A tyrosine lies on one strand of this target, sharing a stretch of surface with valines, prolines and a scattering of charged side chains. The target is a MarR family transcriptional regulator from Halobacteria, possibly just one domain of it, and the design is an 88-residue minibinder.

Target sequence: MAGITDPRPPLPEWIRECYDLLCSHADPPDNGKAAVQVIEYDDATDVLLSDSELALEQRDVEYALTRLLERGYFYEVEGELRVTSPEEQC

Starting binder: SEEEIKEFIKKIIEIVKEIVKDLIEQGKNVLVEIDINNKEIDIDPDFKFTNLGKKLKDLKENQVLVIVKEGWALVIVDDRPYIVPLPQ

Co-folded model of the target and the binder:
Amino acid sequence: MAGITDPRPPLPEWIRECYDLLCSHADPPDNGKAAVQVIEYDDATDVLLSDSELALEQRDVEYALTRLLERGYFYEVEGELRVTSPEEQC
Amino acid sequence: SEEEIKEFIKKIIEIVKEIVKDLIEQGKNVLVEIDINNKEIDIDPDFKFTNLGKKLKDLKENQVLVIVKEGWALVIVDDRPYIVPLPQ
């Protein structure tokens, strides 16, 4: 992790794991409309609920997604979560 | 071009930093909506990131969103997010 490349607030470890899992399932950037990785909000919820190692309940998933949005790791447009990254702005 | 967009963002940030300086020092998250064509700026000093999607739904192509917090800003231009560090 580069020391100056991510100015955003750090995440609790279990929420960082949620973020990493969601990024691994997010659709890659589309040359046309979507310049960044995206995942539908409902799909993100399903991914997190389905992961047996995280063993999250619905309430935990909602909390993690809320924290990720609050801290700018995702932003949501019309039910679609879009990944933000200081090192990969496209 | 990407270079032109980054240069534009730098100019926007310099202007916005001065406008919202006092609010940021109070620890607030500040949304700045910029209408390029009409040269209008609208400031929401109590913005929350969880409301970003609603603002983006109504955003027009001639508008830029800047969300400023202590230490960093998120700039959305042309439907692309740019994270800009703001050293204090």
């Amino acid at each position: 992790m580069a020391g100056i490349t991510d100015p955003r607030p750090p995440l609790p470890e279990w929420i960082r794991e949620c973020y990493d899992l969601l990024c691994s399932h997010a659709d890659p950037p589309d040359n046309g409309k979507a310049a960044v990785q995206v995942i539908e909000y409902d799909d993100a919820t399903d991914v997190l609920l389905s992961d047996s190692e995280l063993a999250l309940e619905q309430r935990d998933v909602e909390y993690a997604l809320t924290r990720l949005l609050e801290r700018g790791y995702f932003y949501e447009v019309e039910g679609e979560l879009r990944v933000t990254s200081p090192e990969e702005q496209c | 071009s990407e270079e032109e967009i980054k240069e534009f963002i730098k100019k926007i940030i310099e202007i916005v930093k001065e406008i919202v300086k006092d609010l940021i020092e109070q620890g607030k998250n500040v949304l700045v909506e910029i209408d390029i064509n009409n040269k209008e700026i609208d400031i929401d000093p109590d913005f929350k990131f969880t409301n970003l999607g609603k603002k983006l739904k109504d955003l027009k192509e001639n508008q830029v969103l800047v969300i400023v917090k202590e230490g960093w800003a998120l700039v959305i231009v042309d439907d692309r997010p740019y994270i800009v560090p703001l050293p204090q």

Every structure here, and every gain or loss, is a computed estimate rather than a measurement. All swaps are in the binder, and each mutant is built from and compared with the best design so far. At first that is the starting binder, which the model cannot place on the target with confidence.

For Lys57→Pro + Ile76→Thr + Ile83→Thr, the model expects binding to fall. Neither parent nor mutant docks convincingly, so there are no contacts to compare. Proline may disrupt the second helix, and the threonines make the fourth and fifth strands more polar.

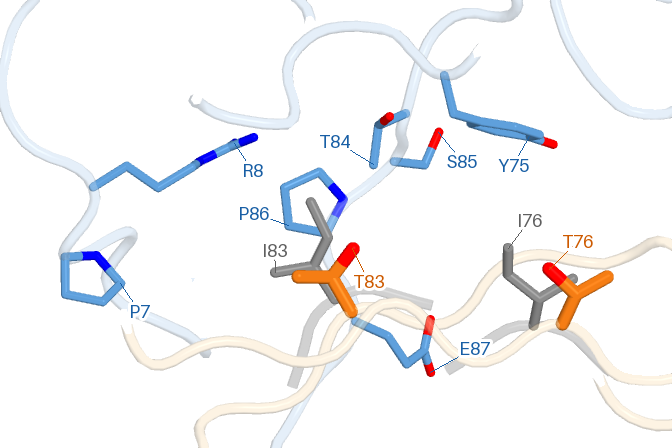
Ile83→Thr and Ile76→Thr near target Pro7, Arg8, Tyr75 and Thr84, with old side chains gray, new ones orange and target residues blue. In every panel, a dashed line is a polar contact in that particular model; the text follows the consensus of the predictions, so the two can differ.

If Phe49→Asn + Thr50→Arg + Ile83→Tyr is introduced, binding is predicted to weaken. The second helix trades an aromatic ring for an amide and gains a charge, while the fifth strand gains bulk. The placement stays uncertain, leaving the cause open.

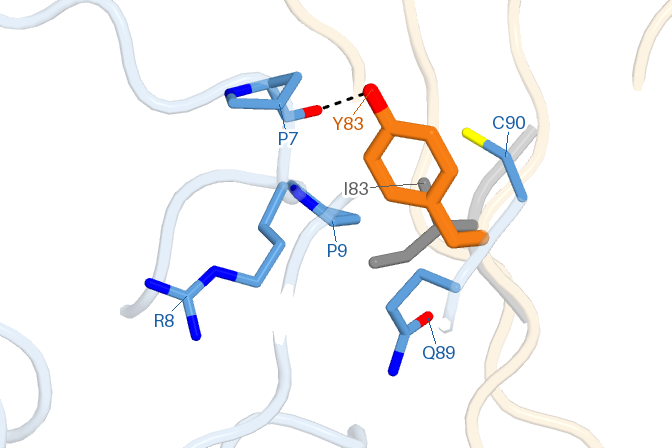
Ile83→Tyr near target Pro7, Arg8 and Pro9, with the old binder laid onto the new pose.

Thr50→Lys + Asp79→Ser renders the binder less sticky in the model. Adding a lysine to the helix and removing an acid from a loop makes the binder more positive, but that yields no dependable pose against this acidic target.

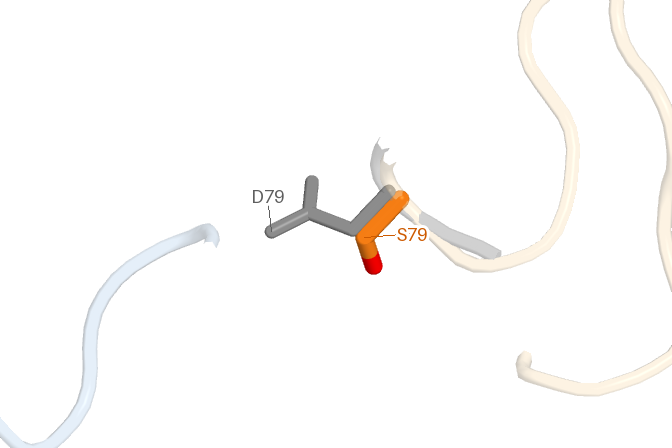
Asp79→Ser, with the old binder laid onto the new pose and no target residue close enough to draw.

The Glu2→Arg + Phe49→Ile + Leu56→Tyr mutant is predicted to bind better. A defined interface now appears. Arg2, near the binder's amino terminus, forms a salt bridge with target Glu88, which the old glutamate would tend to repel. On the second helix, Ile49 rests against target Leu69 and Glu70, while Tyr56 only grazes target Val77 and Glu78. The charge reversal is an attractive explanation, but no swap is tested alone. All three carry forward.

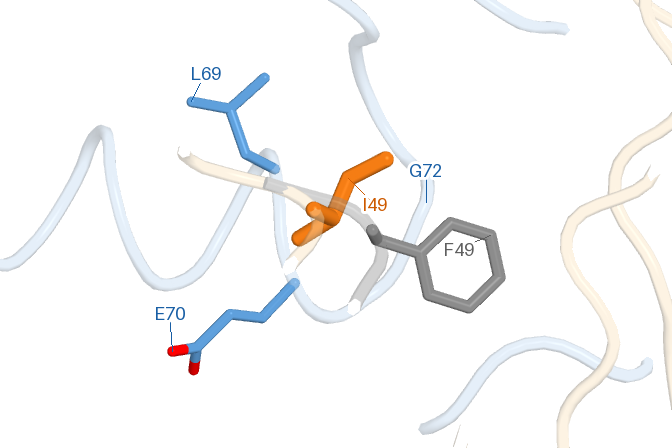
Phe49→Ile beside target Leu69, Glu70 and Gly72.

The computed outcome for Arg2→Glu + Ile49→Phe + Ile83→Val is a loss. Positions 2 and 49 revert, and the pose becomes uncertain again. Glu2 cannot pair with target Glu88, which may contribute. The mutant also shortens Ile83, whose side chain sits against target Pro7, Arg8, Thr84 and Ser85 and whose backbone hydrogen-bonds to that of target Cys90.

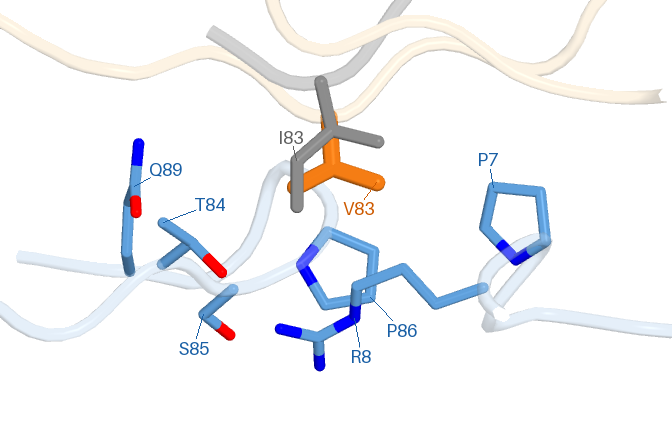
Ile83→Val beside target Pro7, Arg8, Thr84, Ser85 and Pro86.

With Lys6→Thr + Tyr82→Arg, the modelled hold on the target is far looser. Lys6 in the first helix and Tyr82 in the fifth strand both lean on target Cys90 in the parent. A shorter side chain at one and a charge at the other may undo that packing, and the mutant has no clear placement.

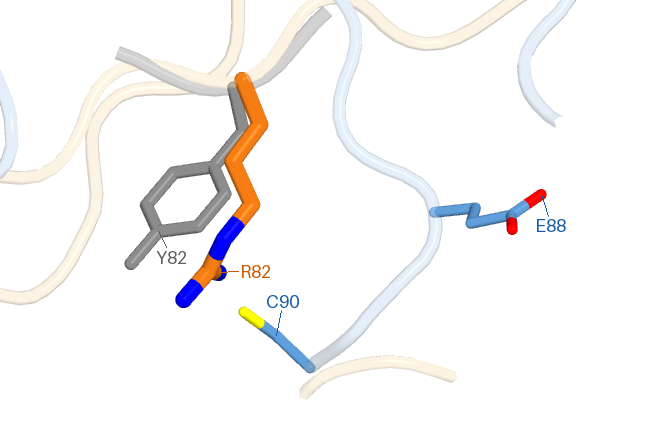
Tyr82→Arg near target Glu88 and Cys90.

For Lys69→Arg + Leu74→Ala + Pro81→Met, the model expects binding to fall sharply. In the parent, Lys69 on the third strand hydrogen-bonds to the backbone of target Glu70. Leu74 brushes target Tyr75 and Thr84, and Pro81 nestles against both of those and Val36. The mutant does not dock reliably, perhaps because a flexible methionine and a tiny alanine fit this patch less well than a rigid ring and a leucine.

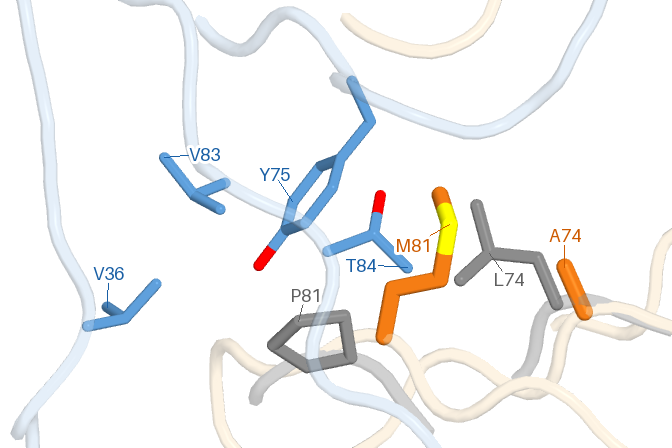
Pro81→Met and Leu74→Ala near target Val36, Tyr75, Val83 and Thr84.

Introducing Leu52→Lys + Gly53→Asn + Lys69→Arg is predicted to weaken binding. Binder Leu52 lies against target Tyr75, and Gly53 comes close enough for a backbone-to-backbone hydrogen bond with target Glu76. Burying a charge or adding a side chain could spoil this close approach of the helix. No settled pose remains to show whether Arg69 keeps the lysine's hydrogen bond.

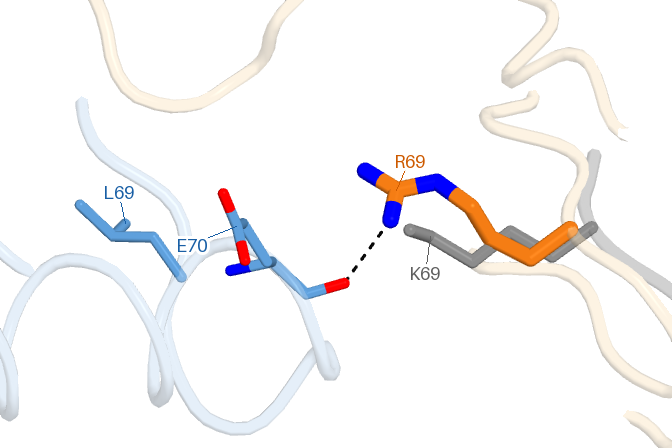
Lys69→Arg beside target Leu69 and Glu70.

Gly53→Lys + Ile83→Tyr makes the binder much less sticky in the prediction. Both swaps add bulk where the parent's backbone meets the target's, at target Glu76 and Cys90 respectively. Crowding is a plausible reason that the model can no longer place the binder.

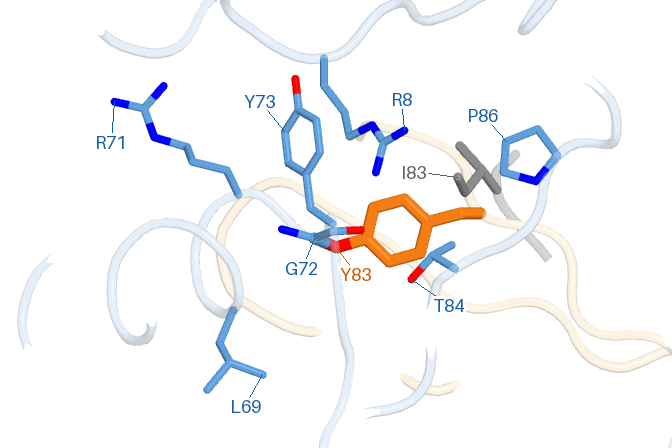
Ile83→Tyr near target Arg8, Arg71, Thr84 and Pro86.

The Lys6→Arg + Thr50→Ala + Leu59→Ile mutant is expected to bind worse. The original side chains touch target Cys90, Leu69 and Val77, in that order. The swaps are chemically mild, yet the pose is no longer trustworthy, and the contacts single out no culprit.

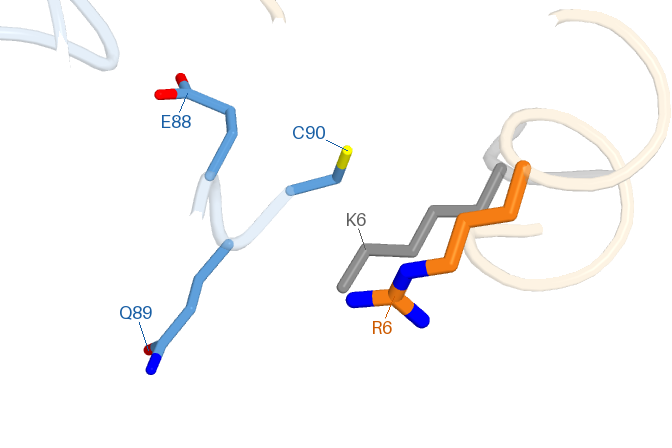
Lys6→Arg near target Glu88, Gln89 and Cys90.

The predicted outcome for Arg2→Tyr + Ile83→Phe + Pro85→Leu is a large loss. Tyrosine cannot supply the salt bridge to target Glu88. Meanwhile Ile83 and Pro85, which both press on target Pro7, give way to larger side chains. The docking becomes uncertain, suggesting that extra hydrophobic surface does not make up for a changed fit.

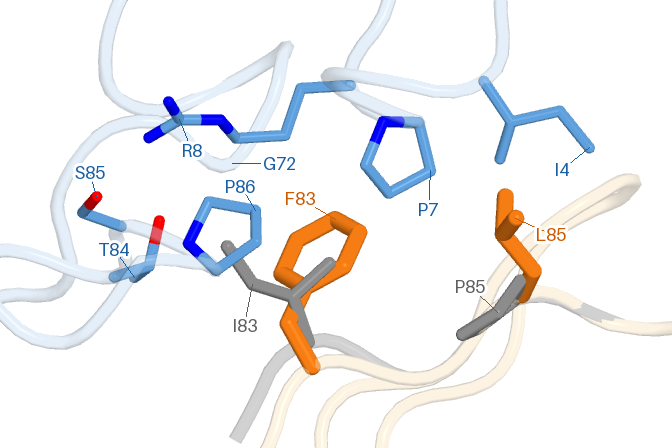
Ile83→Phe and Pro85→Leu near target Pro7, Arg8, Thr84 and Pro86.

With Lys6→Arg + Asp58→Glu + Ile83→Val, the computed hold is looser. In the parent's second helix, Asp58 sits near target Glu78, like charge against like, and glutamate would keep that repulsion. The other swaps alter the packing on target Cys90 and around target Pro7. Without a firm pose, their effects cannot be separated.

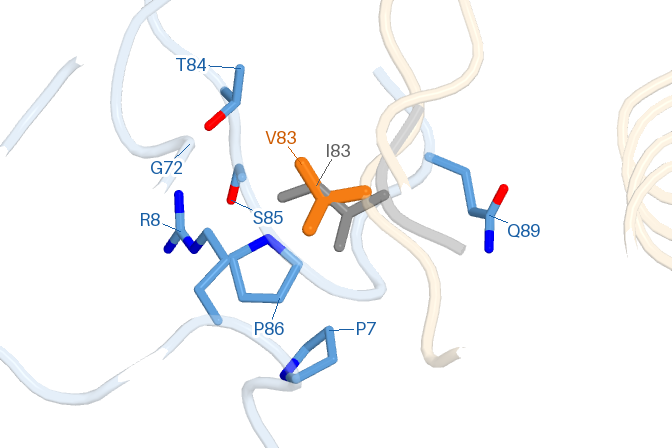
Ile83→Val near target Pro7, Arg8, Thr84 and Ser85.

For Lys6→Ile + Pro85→Val, the model expects binding to drop. Branched side chains replace the lysine against target Cys90 and the proline against target Pro7, and no convincing complex results. Both mutants that replace Pro85 fare worse, so its compact ring may suit the spot, though neither changes it alone.

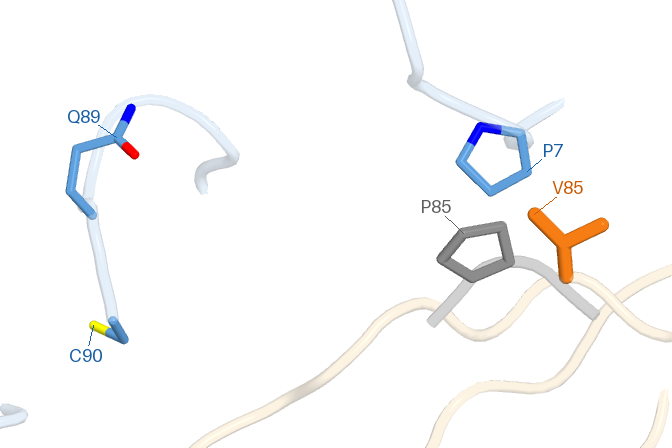
Pro85→Val near target Pro7, Gln89 and Cys90.

If Ile49→Phe + Tyr56→Val + Ile83→Val is introduced, binding is predicted to improve. The binder shifts on the target. Phe49 lies across target Glu70, Arg71 and Gly72, giving up isoleucine's contact with Leu69. Val56 sits snugly on target Tyr75 and Val77, where tyrosine made only glancing contact. Val83 keeps isoleucine's packing partners and adds target Pro86, though the backbone bond to Cys90 goes.

Elsewhere, binder Lys57 gains a salt bridge with target Glu78, Thr50 meets target Glu70, and Leu74 settles onto target Thr84. Binder Lys6 and Ile9 leave target Cys90, and Gly53 loses its backbone bond. Phe49 and Val83 have both appeared in losing mutants, so their value seems to depend on context, perhaps on the smaller Val56 letting the helix reseat. This becomes the best design so far.

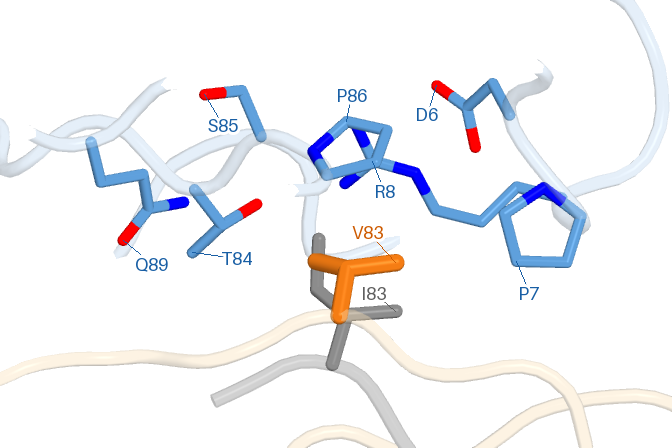
Ile83→Val among target Pro7, Arg8, Thr84, Ser85 and Pro86.

Arg2→Met + Asp79→Val + Val83→Gln leaves the binder far less sticky in the model. In the shifted parent, Arg2 rests on target Cys90 and Asp79 just reaches target Val36. Val83 fills the patch around target Pro7 and Pro86, where a longer, polar glutamine may fit poorly. The mutant has no reliable pose to confirm this.

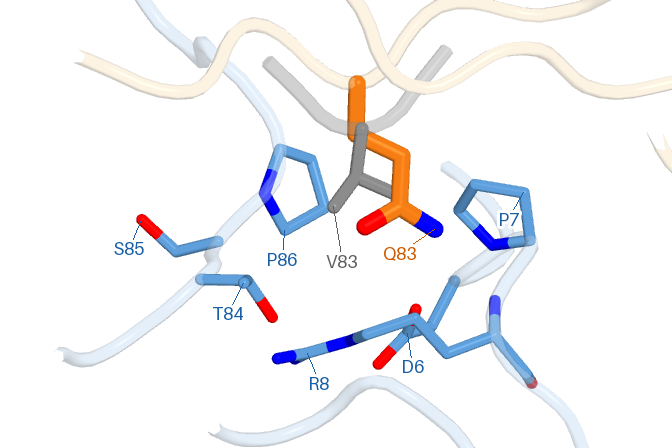
Val83→Gln near target Pro7, Arg8, Thr84, Ser85 and Pro86.

The Leu59→Met + Lys69→Gln mutant is predicted to bind far better. Position 59 is in a loop and position 69 in the third strand, and neither touches the target consistently before or after. Any effect may be indirect, but the contacts do not explain it. Both swaps are kept.

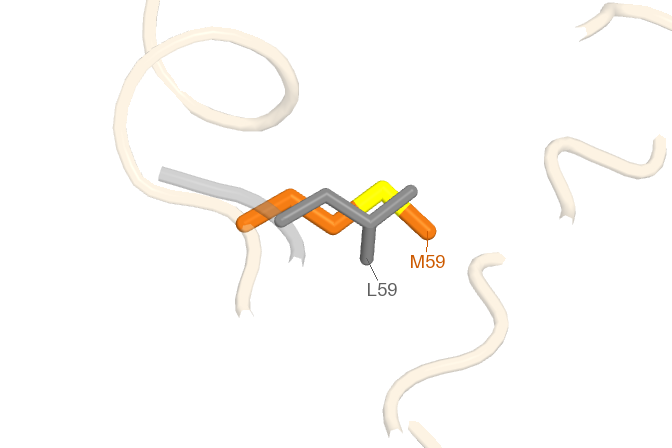
Leu59→Met, with no target residue close enough to draw.

That mutant is the best design overall, with a confidently modelled interface and much better predicted binding than the start. It carries Glu2→Arg + Leu56→Val + Leu59→Met + Lys69→Gln + Ile83→Val, with position 49 back at phenylalanine.

Final binder: SREEIKEFIKKIIEIVKEIVKDLIEQGKNVLVEIDINNKEIDIDPDFKFTNLGKKVKDMKENQVLVIVQEGWALVIVDDRPYVVPLPQ

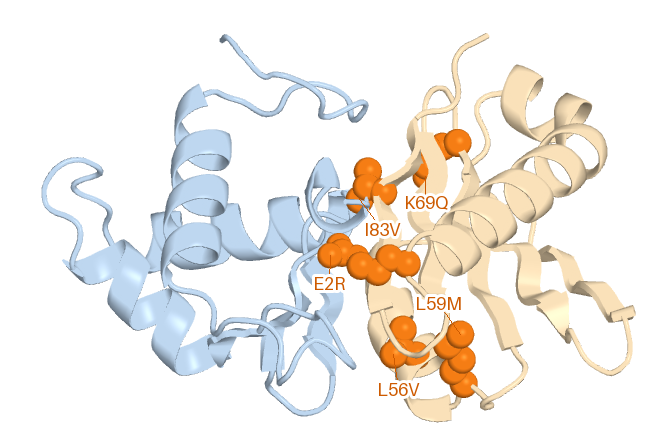
The whole final complex, with the target pale blue, the binder pale orange and side chains that differ from the start as orange spheres.

The predictions favor a binder that surrounds target Tyr75 with aliphatic side chains: Leu52 and Val56 from the second helix, and Ile76 and Pro81 from the strands. Binder Leu74 and Pro81 also cover target Thr84. The patch around target Pro7 and Arg8 takes compact Val83 and Pro85 alongside the broad ring of Trp72. Binder Phe49 spans target Glu70 to Gly72, with Thr50 beside it on Glu70.

Polar pairings complete the modelled interface. Binder Lys57 meets target Glu78, binder Asp79 meets target Arg82, and binder Arg80 hydrogen-bonds to the backbone of target Ala35. The favored design also retains Arg2, Met59 and Gln69, although none makes a steady contact in the final complex.

The predictions argue against aromatic or polar side chains at binder position 83, added bulk at Gly53, a charge at Leu52, and replacing Pro81 or Pro85. Each of these appears only alongside other swaps, so they are tendencies to test one at a time.